# Reading the interface of a minibinder for restriction endonuclease subunit R

The starting design is a 76-residue minibinder that lays its first helix across restriction endonuclease subunit R from an unclassified Symploca. All structures and binding effects here are computational predictions, with no experimental measurement behind them.

Target, possibly one domain of the protein: MVKIMQASNLSLYEVEEKFNLQQVEQWQFFWEWQGELPELNTHEKQCLDWSREDFLSLAKYPLHEEIVKLSIVAPLLSLAGLLRYPFYPQAEAEVKIAVEDEDEVVRGRVDVGISLKRLWTVVIESKNKQFSIDVALPQALVYLMSGAREEKPLFGLVTNGKHFQYIKLVRQESPQYALSDEFTIANRENGLYPVLRILKQLKAIVQQE

Starting binder: MEEKLELVYRIELPGMDNLPPSAEKHLFWYALLKALSWAKKNGIDYSNYDIDDFKYSYEFDDDGNLIIYLYRIIKE

Along that helix, binder H26, W29 and Y30 meet the target's helices, while L33, L36, S37 and K40 reach the target strand around Y88 to A91. Binder loops flank this patch. Each round mutates the template, meaning the best design so far, and is compared with it.

## Round 1: H26Y

There is reason to expect that H26Y makes binding neither stronger nor weaker. Binder H26 rests against target S71 and P75. Tyrosine keeps both, reaches L58 and hydrogen-bonds to D54, yet the extra contacts bring no clear advantage. The template stays.

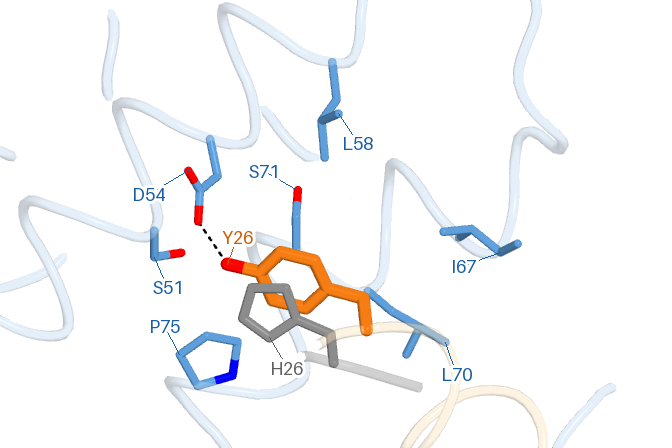
H26Y near target D54, L58, S71 and P75, with the old side chain gray, the new one orange and target residues blue. Each close-up shows one of several predicted models, with close polar atoms joined by dashes; only those that persist from model to model count as bonds in the text.

## Round 2: A23V

Consider A23V, which is predicted to worsen binding. The binder's loop alanine touches target L58, and with valine the complex cannot be modelled reliably. A branched side chain may be awkward here. A23 is kept.

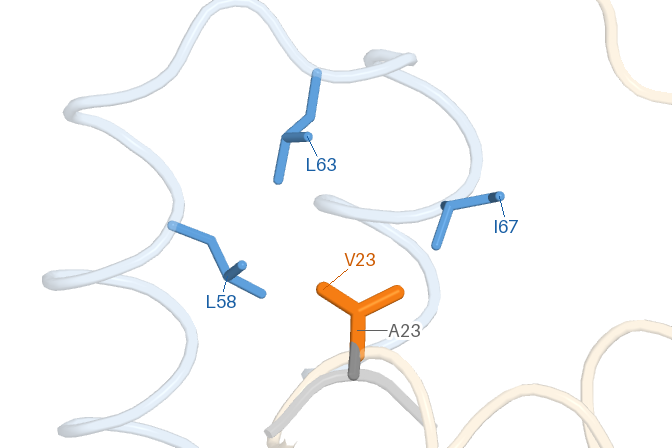
A23V with target L58, L63 and I67.

## Round 3: L33Q+S47I

Here's the takeaway for L33Q+S47I: predicted binding deteriorates. Binder L33 nestles among target P89, Q90 and V112, whereas loop residue S47 only grazes Y85 and Y88. The variant has no trustworthy placement and is dropped. Putting a polar amide in a largely nonpolar site is a plausible cause, but the mutations are not tested separately.

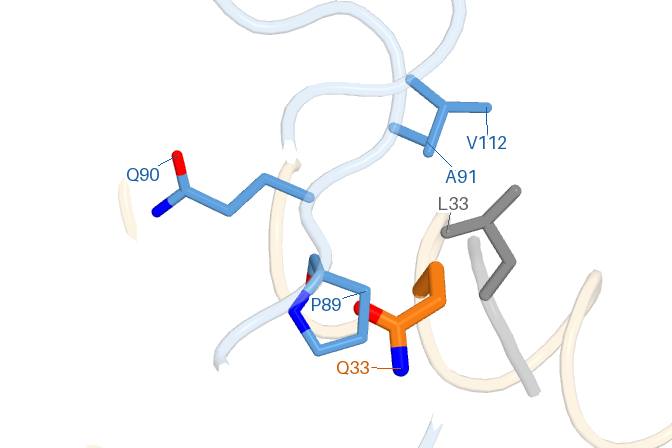
L33Q with target P89, Q90, A91 and V112.

## Round 4: K40F+I51D

Binding-wise, the K40F+I51D variant is predicted to be improved. On the helix, phenylalanine gives up lysine's backbone hydrogen bond to target Y88 but lies against Y88, Q90 and now R118. In the loop, aspartate turns a simple contact with target R84 into a salt bridge.

Both suit their surroundings, but the binder also shifts, bringing its W29 to target C47, so credit cannot be assigned. This variant becomes the template.

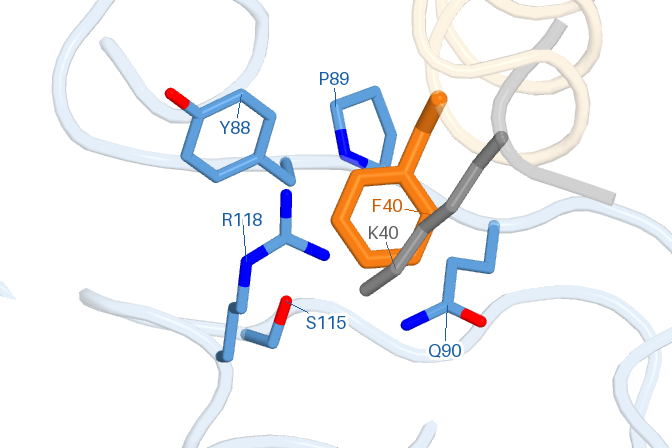
K40F with target Y88, Q90 and R118.

## Round 5: L7F+L32K

Applied to this binder, L7F+L32K is predicted to be beneficial for binding. Strand position 7 has no persistent target contact before or after. On the helix, L32 only brushes target L83, while lysine hydrogen-bonds to its backbone. That bond may help, though an internal effect of F7 cannot be excluded. Both join the template.

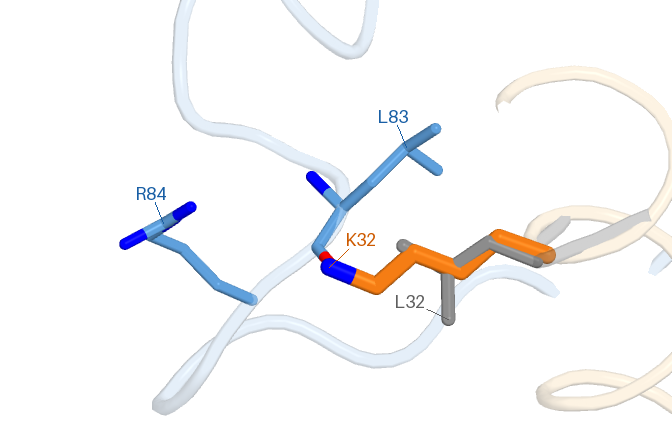
L32K with target L83 and R84.

## Round 6: H26R+F40Y

H26R+F40Y leaves predicted binding essentially unchanged. Arginine replaces histidine's hydrogen bond to target D54 with a salt bridge and engages W50, but loses S51, L70 and S71. Tyrosine keeps target Y88 and Q90 while losing R118. Gains and losses may cancel, and the template stands.

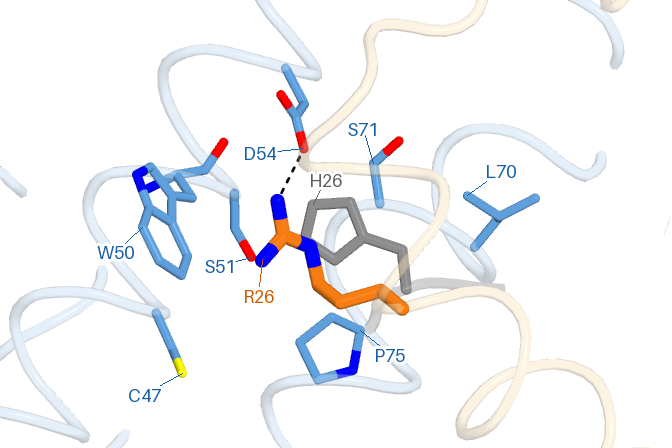
H26R with target W50, S51, D54 and P75.

## Round 7: M16S+Y30H

There is reason to expect that M16S+Y30H makes binding much weaker. The binder's loop methionine leans on target I67, which serine hardly reaches. Histidine preserves Y30's hydrogen bond to target E66 and its contacts with K69 and L70, even adding a bond to the L70 backbone. Both replacements are smaller and more polar, so lost nonpolar burial is a reasonable guess. Neither is kept.

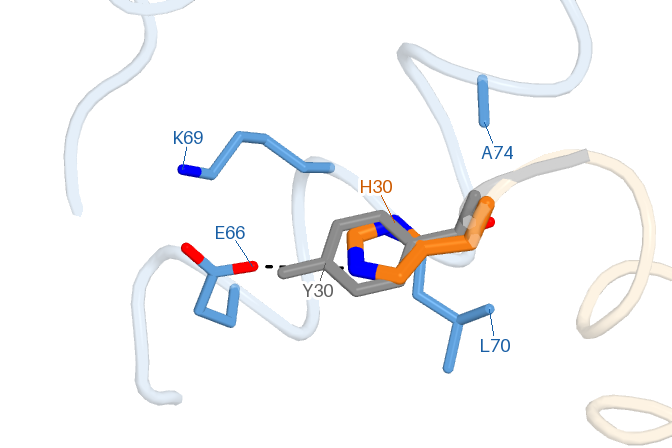
Y30H with target E66, K69 and L70.

## Round 8: M16F+S22A

Consider M16F+S22A, which is expected to worsen binding. Phenylalanine still meets target I67. Alanine, in the same binder loop, touches target W50 but lacks the hydroxyl for S22's hydrogen bond to D54. That loss, or a poorer fit of the rigid ring, could explain the result. The template stays.

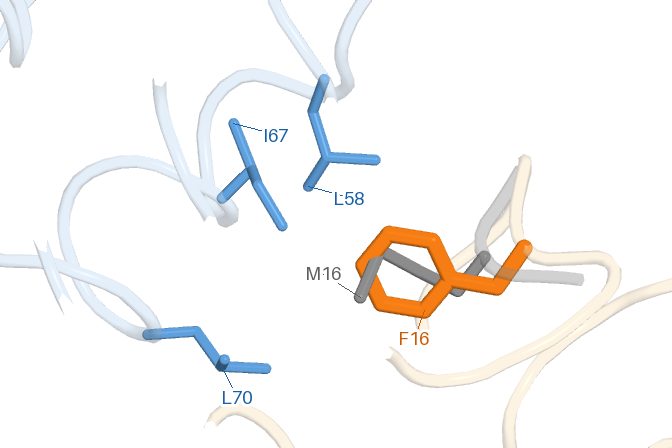
M16F with target L58, I67 and L70.

## Round 9: P21I

Here's the takeaway for P21I: predicted binding improves. The binder's proline has no lasting target contact, and isoleucine only skims target D54. Nearby, binder H26 gains target W50 and binder P20 loses D54. These contacts explain little; removing proline's backbone constraint may let the loop settle differently. I21 enters the template.

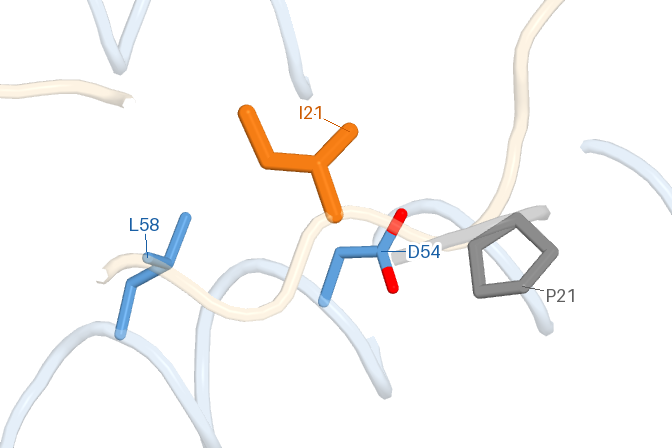
P21I with target D54 and L58, the old binder laid onto the new pose.

## Round 10: W29H

Binding-wise, the W29H variant is predicted to be impaired. Binder W29 spans target C47, A74, P75, S78 and L79. Histidine retains the hydrogen bond to S78 but no longer reaches C47 or L79. With only one mutation involved, this suggests that the large ring's nonpolar coverage matters. W29 stays.

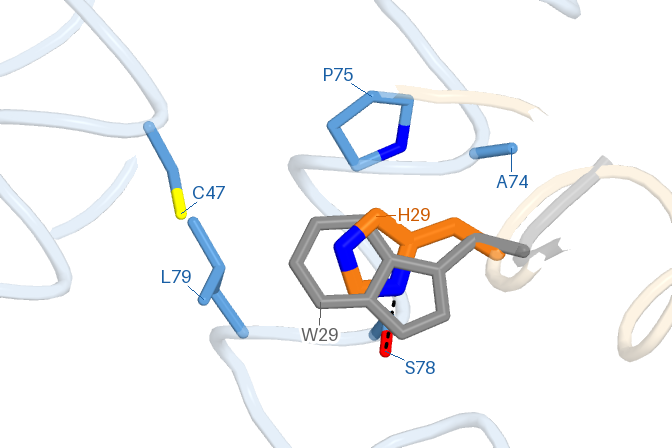
W29H with target C47, A74, P75, S78 and L79.

## Round 11: W29H+K34E

Applied to this binder, W29H+K34E is predicted to be detrimental to binding. Histidine again loses target C47 and L79. On the same helix, K34 forms salt bridges with target E66 and E92; glutamate instead pairs with K69 while placing like charge near E66. The setback is broadly like that of W29H alone, so the charge reversal has no demonstrated cost of its own. Both are discarded.

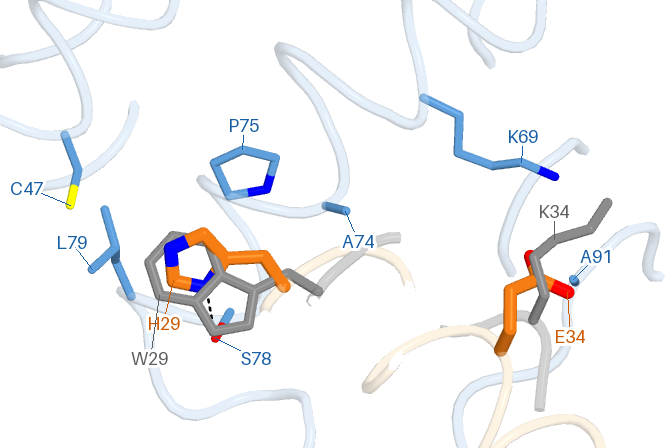
W29H+K34E with target C47, K69, S78 and L79.

## Round 12: L19V+W29H

L19V+W29H greatly weakens predicted binding. Besides the familiar losses at position 29, the shorter valine keeps target L58 but loses Y61. The drop exceeds that of W29H alone, suggesting that leucine's reach helps seat the binder loop, at least in this background. The template stands.

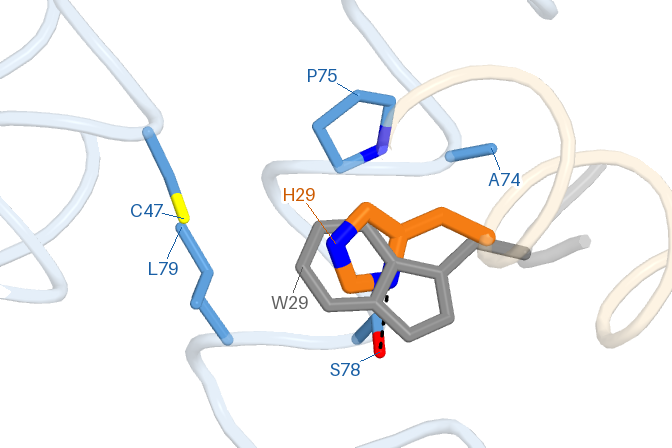
W29H with target C47, P75, S78 and L79.

## Round 13: L33Y

There is reason to expect that L33Y makes binding weaker. Tyrosine keeps leucine's contacts with target L83, P89 and V112, adding A91 and a hydrogen bond to the D111 backbone. However, binder Y49 loses its hold on target R84, Y85 and F87. The larger ring may gain locally while disturbing the neighbouring fit. L33 is retained.

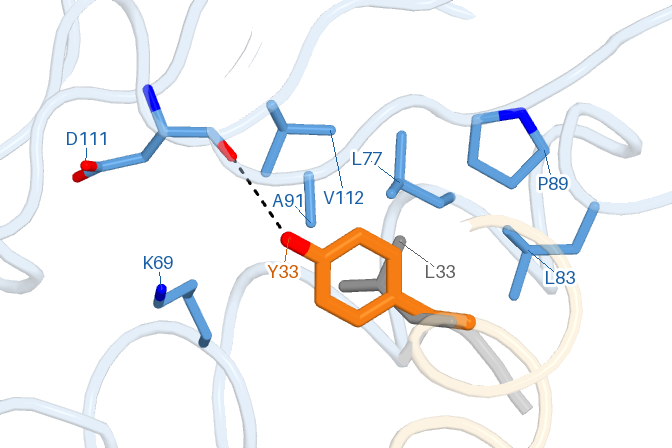
L33Y with target L83, P89, A91, D111 and V112.

## Round 14: A23S+W29H

Consider A23S+W29H, which is predicted to worsen binding sharply. Binder A23 now sits against target W50, and serine holds no consistent contact. Histidine again misses target C47 and L79. The result is poorer than W29H alone and, together with A23V, suggests that position 23 prefers something both small and nonpolar. Neither mutation is kept.

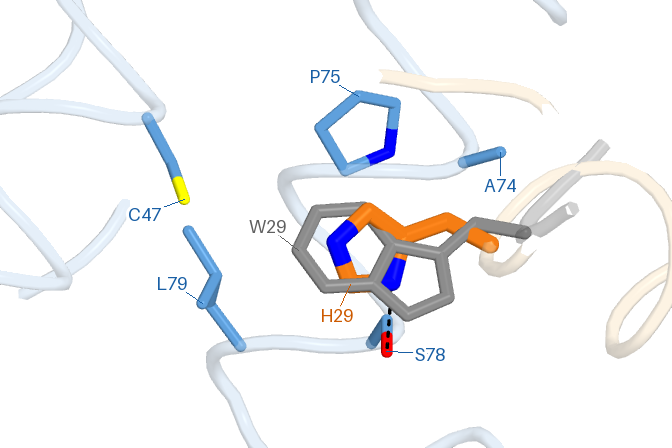
W29H with target C47, A74, S78 and L79.

## Round 15: I21L+L36T

Here's the takeaway for I21L+L36T: predicted binding deteriorates badly. Leucine loses the faint touch of binder I21 on target D54. On the helix, L36 presses against target P89, which threonine scarcely reaches, and binder L33 loses P89 too. Uncovering that proline may be costly, but an effect of position 21 on the loop is also possible. The template stays.

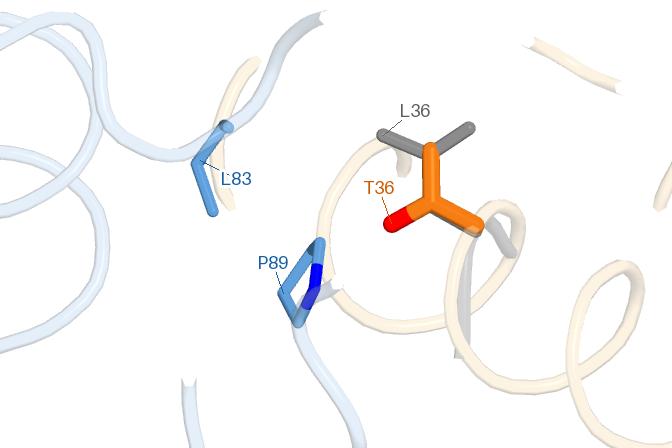
L36T with target L83 and P89.

## Round 16: H26T+W29H

Binding-wise, the H26T+W29H variant is predicted to be severely impaired, more so than W29H alone. Binder H26 covers target W50, S51 and P75; threonine keeps only P75, while histidine at 29 again loses C47 and L79. Since tyrosine and arginine were tolerated in earlier templates, position 26 may need reach more than a particular chemistry. The variant is set aside.

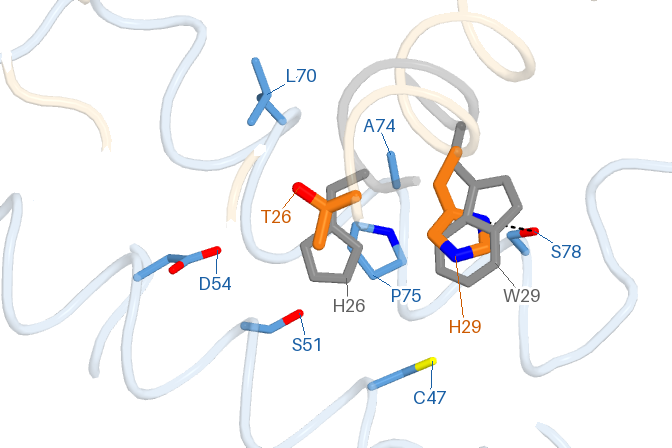
H26T+W29H with target C47, S51, P75 and S78.

## What this target wants from a binder

The best design is the round 9 template, carrying L7F+P21I+L32K+K40F+I51D. Its modelled interface is confident, and its predicted binding is far better than the start's.

Final binder: MEEKLEFVYRIELPGMDNLPISAEKHLFWYAKLKALSWAFKNGIDYSNYDDDDFKYSYEFDDDGNLIIYLYRIIKE

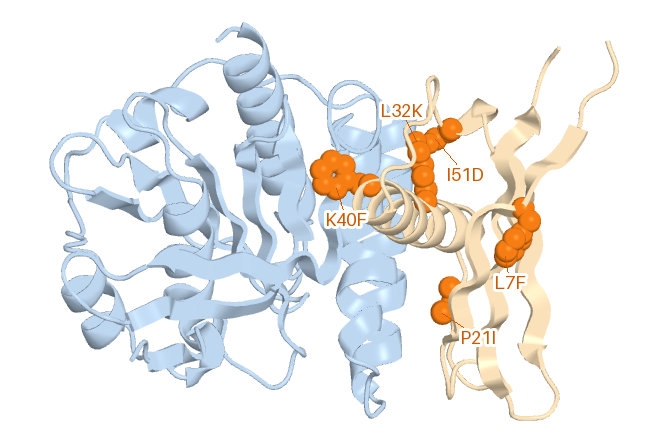
The final complex, with the target pale blue, the binder pale orange and side chains that differ from the start as orange spheres.

The predictions favor a binder helix with broad nonpolar coverage: tryptophan at 29 spanning target C47 to L79, and leucine at 33 against target L83, P89 and V112. Single mutations support both. Paired mutations suggest keeping binder Y30 beside target E66 and L70, L36 on target P89, and a far-reaching side chain at 26.

In the loop before the helix, they favor small, nonpolar A23 and isoleucine over proline at 21. Less directly, they support binder M16 against target I67, L19 against target L58 and Y61, and S22 bonding to target D54.

Binder F40 against target Y88 and K32 bonding to the target L83 backbone belong to favorable pairs, as do F7 and D51. None is tested alone, and the D51 salt bridge is not among the final model's main contacts.

The predictions argue against shrinking the nonpolar anchors or making them polar, and against enlarging positions 23 or 33. They also caution against assuming that an extra hydrogen bond helps when the surrounding fit may suffer.